Client: An exposed phenylalanine sits on a strand of my target, the exo-alpha-sialidase of Streptantibioticus silvisoli, and my 86-residue minibinder is modelled around it.

Target: MTARCSLLQPPGGPLLFAGPADPAARQTMALRASTDGGRTWTPVRTLSQLPAGYSDLERTAAGEVGVLYETGTATSYDRIAFVRIPLSTLEP

Starting binder: DPSSNVPVTIRLEKLSEDEDDDDYNKTLDKIAEFMIRLLRKHGMTFISISPSKKGKKFIRDLVFFGSFKKIRKILKKNLKKLVAIN

Predicted starting complex, target first:
């Protein structure tokens, strides 16, 4: 079974989830945040509106998260992206 | 076909919330340099790097010739190093 989402709890920040906002259509790679332990989720960033594949999250020491993900126009794996995003921009 | 050797684009992005765009671009260039060395070490051929900007988003598009599947695995394995670059 292939995992297309990833989860990260940065110290002092919200729980973060990376994955397709439309998982049935496998598109729109997005970040969502939870401040209640994953009970509710708020969208905080759309990374790509294109088809979406795998994602991986990792925190930096400098108050950012790194997101490695797959996307593309014809398939979800035409391109790889790596983005570093300040955690301060990922609050609801 | 993710197993075939083809041109593969890797897009590096960093969103600028800080006032000093020069530091932001220096970090992107360091990440790009690390990726080029890493992927060349594993047999991929570096083809090109193209800088651009969209709004507050600074971008480097890297193109390598190689296997998408292999490139993905190598980058995932090195994700902690990628996020540690400053």
């Amino acid at each position: 079974m292939t995992a297309r989402c990833s989860l990260l709890q940065p110290p002092g920040g919200p729980l973060l989830f990376a994955g397709p906002a439309d998982p049935a259509a496998r598109q729109t790679m997005a970040l969502r945040a939870s401040t209640d332990g994953g009970r509710t989720w708020t969208p905080v960033r759309t990374l790509s509106q294109l088809p979406a594949g795998y994602s991986d999250l990792e925190r930096t020491a400098a108050g950012e998260v790194g997101v490695l993900y797959e996307t593309g126009t014809a398939t979800s794996y035409d391109r790889i992206a790596f983005v570093r995003i300040p955690l301060s921009t990922l609050e609801p | 076909d993710p197993s075939s050797n083809v041109p593969v684009t890797i897009r590096l992005e960093k969103l600028s919330e800080d006032e000093d765009d020069d530091d932001y671009n220096k970090t992107l260039d360091k990440i790009a340099e690390f990726m080029i060395r890493l992927l060349r070490k594993h047999g991929m051929t570096f083809i090109s790097i193209s800088p651009s900007k969209k709004g507050k988003k600074f971008i480097r598009d890297l193109v390598f010739f190689g296997s998408f599947k292999k490139i993905r695995k190598i980058l995932k394995k090195n994700l902690k190093k990628l996020v540690a670059i400053n």

Consultant: That is target Phe82. The binder's first strand pairs with the strand carrying it, while the binder's second helix lies across the neighbouring sheet. All structures and outcomes here are computed, and none has been measured.

Client: How does binding shift, if at all, with K76E and L82K?

Consultant: It is predicted to shift sharply downward, and no reliable complex emerges. Binder Lys76 forms a salt bridge with target Asp56, which glutamate would repel. Binder Leu82 rests on target Phe82, where lysine would bring charge to an oily patch. Either could be responsible.

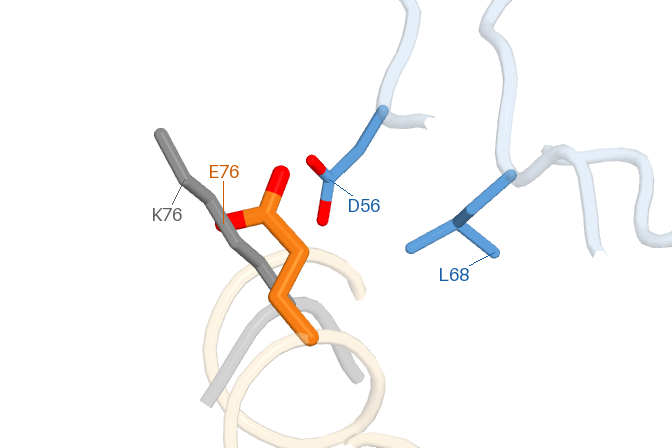
K76E near target Asp56 and Leu68, with the old side chain gray, the new one orange and target residues blue. Here and below, any dashes link polar atoms that lie close in one sampled model; the text counts only contacts that most of the models share.

Client: Would swapping the starting design for one with I10L and E17D improve binding?

Consultant: No, it's a lateral change in the predictions. Either side chain at binder position 10 only grazes target Ile80. The shorter Asp17 gives up target Pro86 and brushes Ser88, so that loop contact looks dispensable.

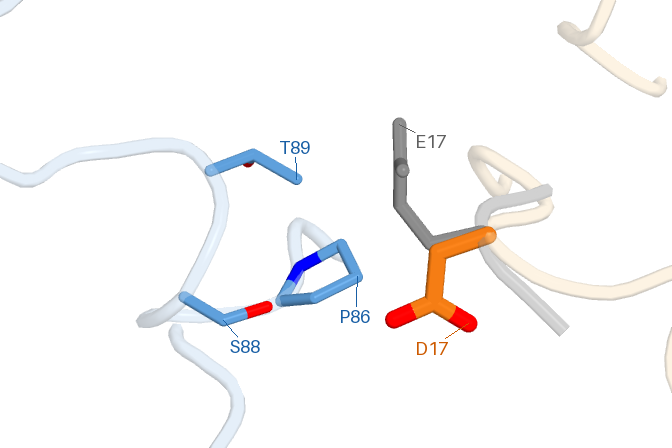
E17D beside target Pro86, Ser88 and Thr89.

Client: Do K14Y, R72H and V83I enhance binding?

Consultant: No, predicted binding is essentially unaltered. Binder Tyr14 and His72 replace salt bridges to target Glu64 and Glu70 with hydrogen bonds, suggesting neither charge is essential. Binder Ile83 trades target Phe82 for Gly66 and Arg84.

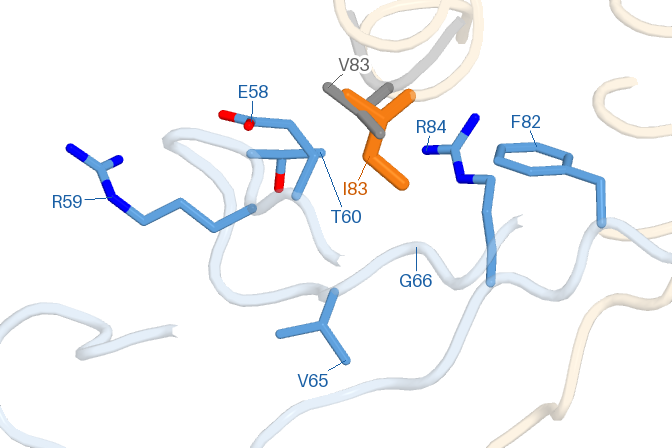
V83I among target Glu58, Thr60, Gly66, Phe82 and Arg84.

Client: Summarise the consequence of E17R and L75A.

Consultant: Much the same binding, as modelled. Binder Arg17 touches target Pro86 just as glutamate does, despite the opposite charge. Binder Ala75 loses target Ile80 but still reaches Leu68.

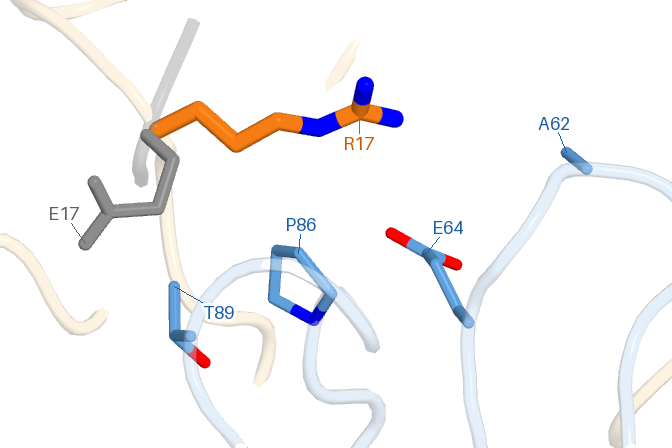
E17R near target Glu64, Pro86 and Thr89.

Client: How's binding affected by K14W and L15W?

Consultant: It isn't, really, in the model. Binder Trp14 lies against target Glu64 and Arg84, without the salt bridge. Binder Trp15 moves from target Pro86 to Arg45 and Val83, keeping its backbone bond to Arg84. This loop appears to accept bulk without profiting from it.

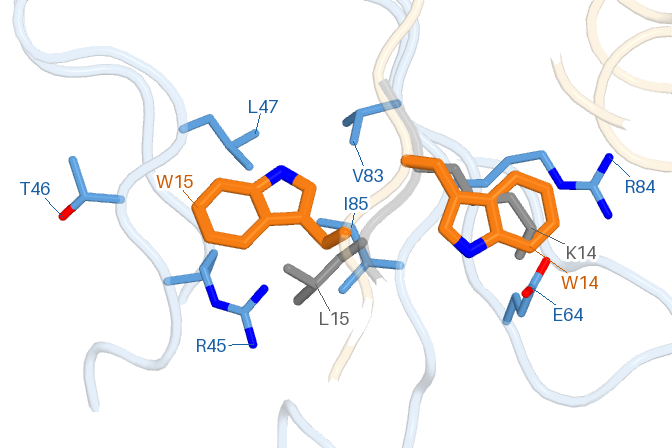
K14W and L15W near target Arg45, Glu64, Val83 and Arg84.

Client: What's the expected outcome of L12V, L79I and L82H?

Consultant: Likely impaired, so the starting design stays. Binder Val12 hardly reaches target Phe82, binder Ile79 loses target Asp56, and His82 makes no lasting contact. The binder's tail also loses its hydrogen bonds to target Arg84. Thinner hydrophobic cover on the phenylalanine may be the cost.

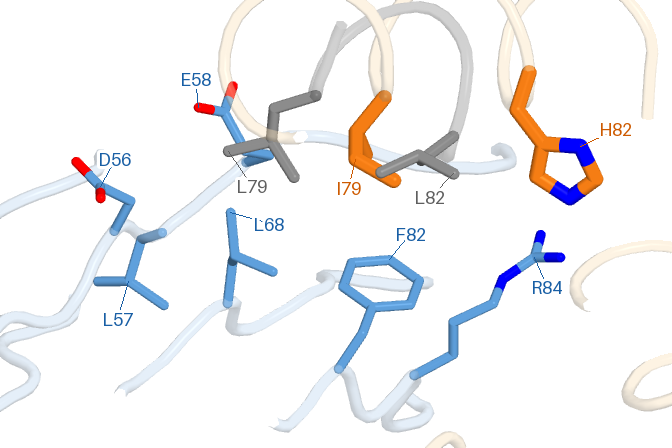
L79I and L82H near target Asp56, Glu58, Phe82 and Arg84.

Client: Which way does binding shift with L12Y, R72H and L79I?

Consultant: It isn't predicted to shift appreciably. Binder Tyr12 spans target Phe82 and Arg84, while binder His72 hydrogen-bonds to target Glu70 and touches Tyr54 and Leu68. Binder Ile79 loses target Phe82 here. Since L79I is tolerated in this company, the previous loss may owe more to L12V or L82H.

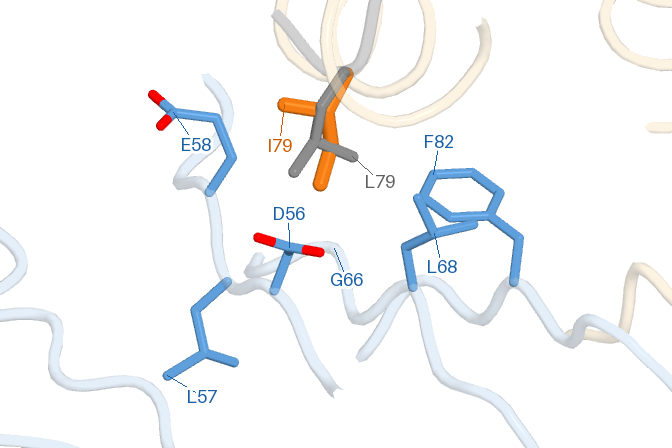
L79I near target Asp56, Glu58, Leu68 and Phe82.

Client: Would a design with K69R and R72Y be an improvement?

Consultant: Yes, a predicted improvement, and it becomes the best design so far. Binder Arg72 meets only target Glu70. Tyrosine gives up that salt bridge but nestles among target Tyr54, Leu68, Tyr69, Glu70 and Ile80, hydrogen-bonding to Asp56 and the Leu68 backbone. A ring with a polar tip suits such a mixed pocket. Binder position 69 makes no stable contact either way, so tyrosine is the likelier cause, though it isn't tested alone.

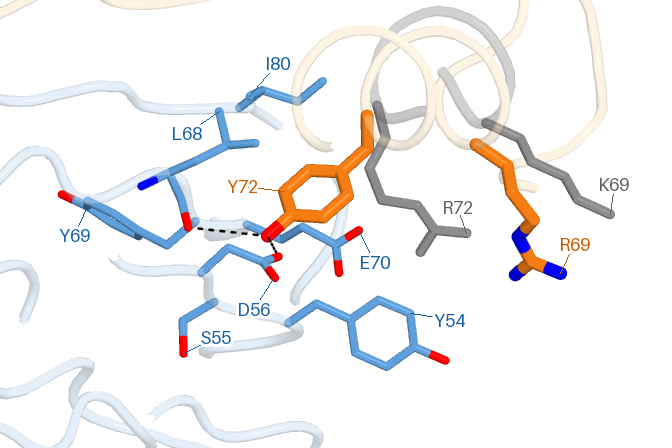
R72Y and K69R, with target Tyr54, Asp56, Leu68, Glu70 and Ile80.

Client: Does adding F68K and Y72F enhance binding?

Consultant: No, they are predicted to reduce it. Binder Phe72 fills the same pocket but, lacking the hydroxyl, loses both hydrogen bonds. Binder Lys68 gains a salt bridge to target Asp78 while leaving Glu70, Arg79 and Ile80. The hydroxyl may matter, but the two effects can't be separated.

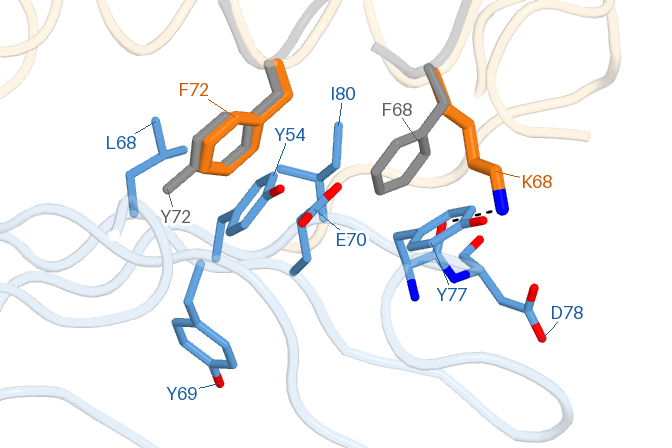
Y72F and F68K near target Tyr54, Leu68, Tyr77 and Asp78.

Client: Sum up P7I, R11D and S16N for me.

Consultant: Enhanced binding in the prediction, making this the best design so far, with all three added to K69R and R72Y. The binder's strand slides by two residues. Its Ile7, where proline offers no backbone NH, now pairs with target Asp78 and Ile80 and leans on Arg79. Binder Asp11 pairs with target Phe82 and Arg84, and the repulsion between binder Arg11 and target Arg79 is gone. Binder Asn16 stays off the interface. Longer pairing and relieved repulsion could both help.

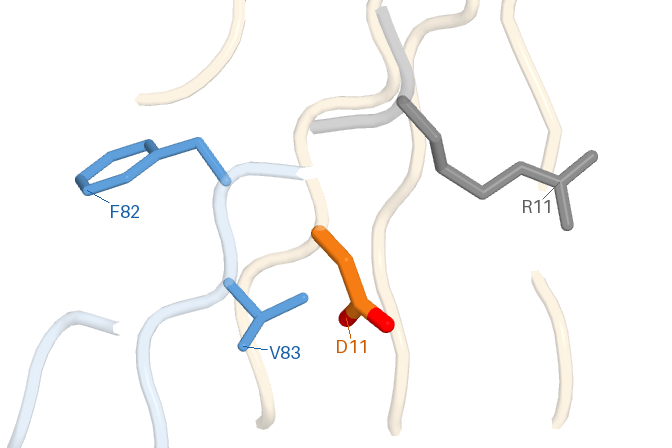
R11D beside target Phe82 and Val83, with the old binder laid onto the new pose.

Client: What do F68L and V83I do to binding?

Consultant: They affect it negatively, as computed. Binder Leu68 loses target Tyr77 and Arg79. Binder Ile83 keeps valine's contacts and adds target Gly66, but the salt bridge from binder Lys80 to target Glu58 disappears. V83I appears in an earlier neutral design, which casts some suspicion on leucine.

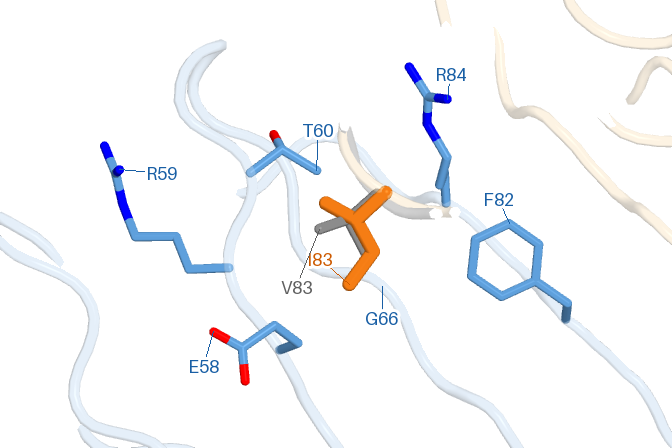
V83I among target Glu58, Thr60, Gly66 and Phe82.

Client: What should I expect from T9A and K76F, relative to the best design so far?

Consultant: Likely severely impaired binding, with no trustworthy pose. Alanine can't make binder Thr9's hydrogen bond to target Arg79, and phenylalanine can't replace binder Lys76's salt bridge to target Asp56. Both designs that remove this lysine fare badly, though each carries another mutation.

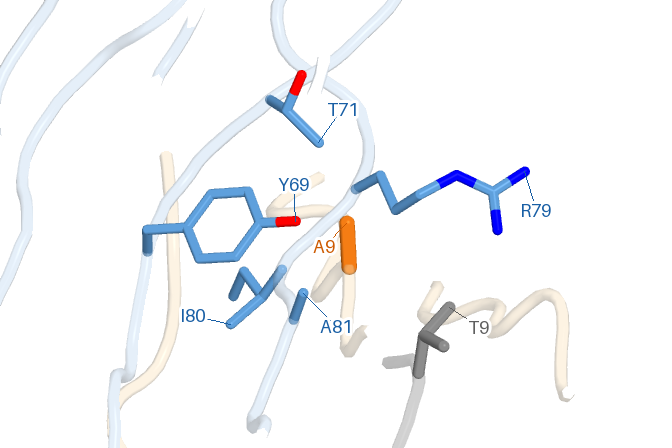
T9A near target Arg79, Ile80 and Ala81, with the variant laid onto the earlier design's pose.

Client: Is there any shift with V8Y and L12G?

Consultant: The predicted shift is downward. Binder Tyr8 gains target Ala81, but binder Gly12 loses leucine's hold on target Arg84, and backbone bonds to Asp78 and Arg84 vanish at either end of the pairing. Glycine's flexibility may loosen the strand.

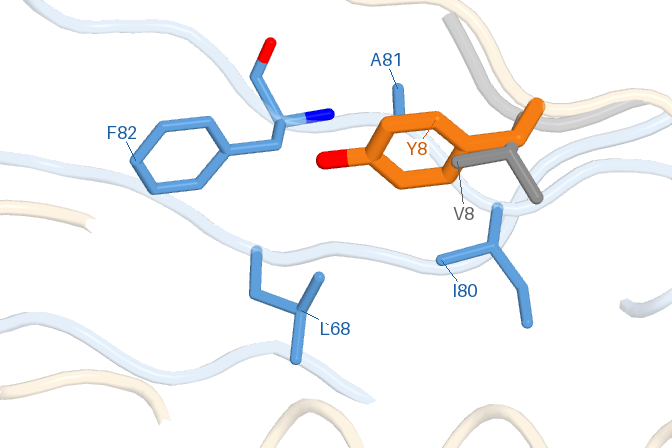
V8Y near target Ile80, Ala81 and Phe82.

Client: Would switching to I10F, F68Y and V83N improve things?

Consultant: No, a large predicted setback. Binder Phe10 gains firmer contact with target Phe82. Binder Tyr68 hydrogen-bonds to target Glu70 but loses Asp78 and Arg79, and binder Asn83 bonds to the backbone of target Glu58 and Arg59. Several strand contacts disappear. The new hydrogen bonds may not repay the cost of burying polar groups.

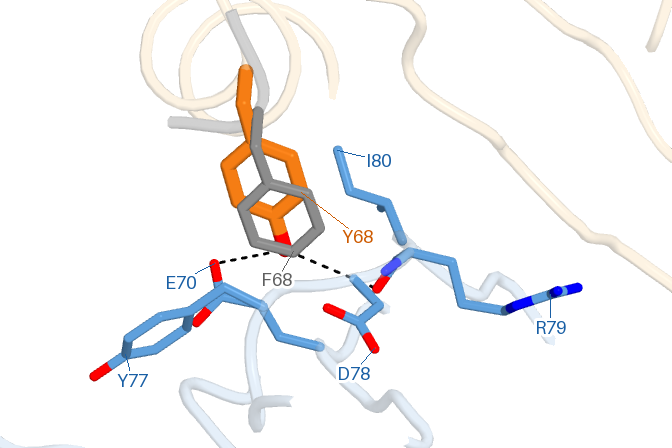
F68Y near target Glu70, Tyr77 and Ile80.

Client: Do T9F, D11Y and F68R strengthen binding?

Consultant: No, modelled binding weakens. Binder Phe9 spreads over target Arg79, Ile80 and Ala81 but loses threonine's hydrogen bond. Binder Tyr11 bonds to target Tyr69 while losing its pairing with Arg84, and binder Arg68 keeps only target Tyr77. The added bulk may disturb the pairing.

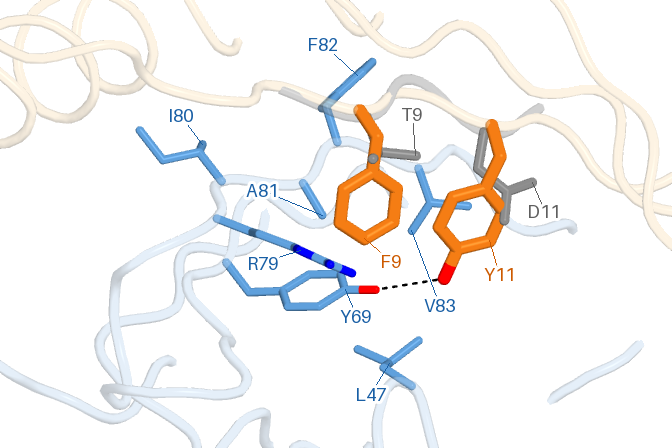
T9F and D11Y near target Tyr69, Arg79, Phe82 and Val83.

Client: In brief, what follows from E13N and L79W?

Consultant: Greatly reduced binding, by prediction. Binder Asn13 loses glutamate's salt bridge to target Arg45 and its contact with Pro86. Binder Trp79 leaves target Asp56 for Gly66 and Val67, and binder Lys80 loses its bridge to target Glu58. The large ring may unsettle the helix.

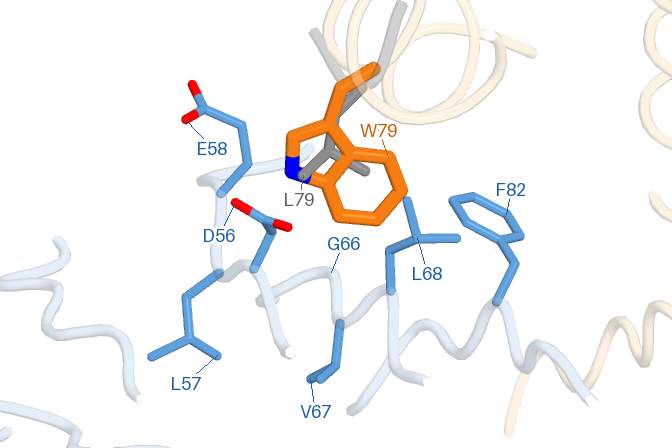
L79W among target Asp56, Glu58, Gly66, Leu68 and Phe82.

Client: How's binding affected by I10E, L12M and I85K?

Consultant: Very negatively, in the model, which finds no dependable complex. Glutamate at binder position 10 would put charge near target Phe82. Binder Leu12 touches target Arg84, and binder Ile85 bonds to it through the backbone. Without a pose, the cause stays uncertain.

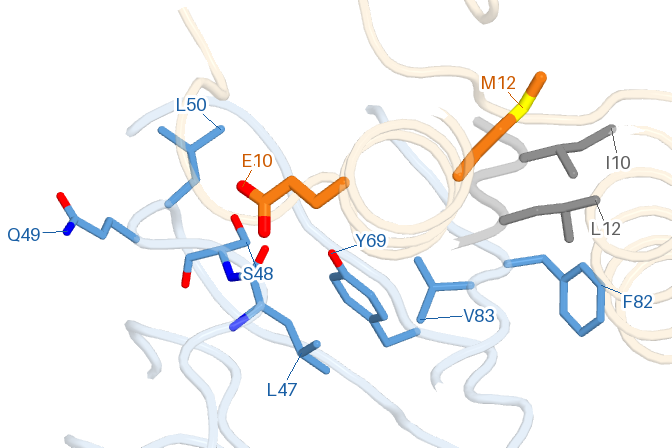
L12M and I10E near target Phe82 and Val83, with the variant laid onto the earlier design's pose.

Client: What's the outlook for D1S and F68A?

Consultant: Likely improved, so both are kept. Binder Ser1 just brushes target Tyr77, where aspartate has no settled contact. Binder Ala68 keeps Tyr77 but gives up target Glu70, Asp78, Arg79 and Ile80. The contacts don't explain the gain.

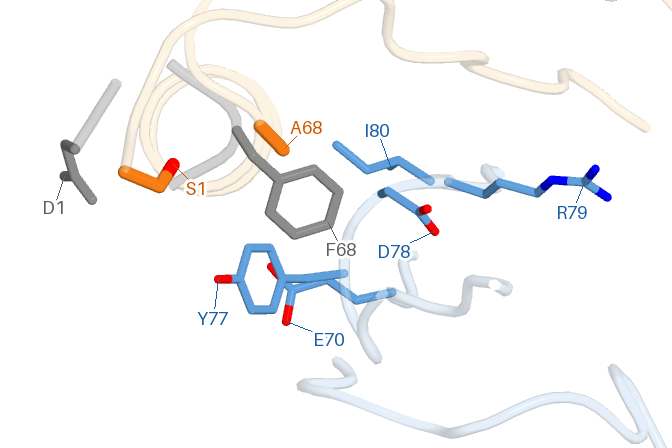
F68A and D1S, with target Glu70, Tyr77, Asp78 and Ile80.

Client: Which design is best overall?

Consultant: That one, carrying D1S, P7I, R11D, S16N, F68A, K69R and R72Y. Its interface is confidently modelled, and its predicted binding is far better than the start's.

Final binder: SPSSNVIVTIDLEKLNEDEDDDDYNKTLDKIAEFMIRLLRKHGMTFISISPSKKGKKFIRDLVFFGSARKIYKILKKNLKKLVAIN

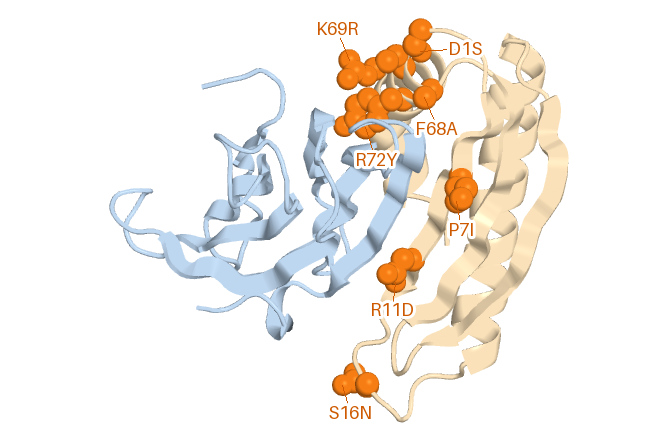
The final complex, target pale blue and binder pale orange, with side chains that differ from the start as orange spheres.

Client: What does this target want from a binder?

Consultant: The predictions favor a strand paired with target Ile80, Phe82 and Arg84, using binder Ile7, Thr9, Asp11 and Glu13, the last also bridging to target Arg45. They favor hydrophobic cover on target Phe82, from binder Ile31, Met35, Leu79, Leu82 and Val83.

On the helix, they favor binder Tyr72, with its ring in the pocket by target Leu68 and its hydroxyl at Asp56. Binder Arg69, Lys76 and Lys80 complement target Glu70, Asp56 and Glu58. Alanine suffices at binder position 68, and positions 14, 15 and 17 look permissive in the starting pose.

They disfavor losing binder Lys76 or Glu13, glycine or charge at strand positions 12 and 10 respectively, tryptophan at 79, and polar side chains at 82 or 83. Each warning comes from combined mutations, so none is pinned to a single residue.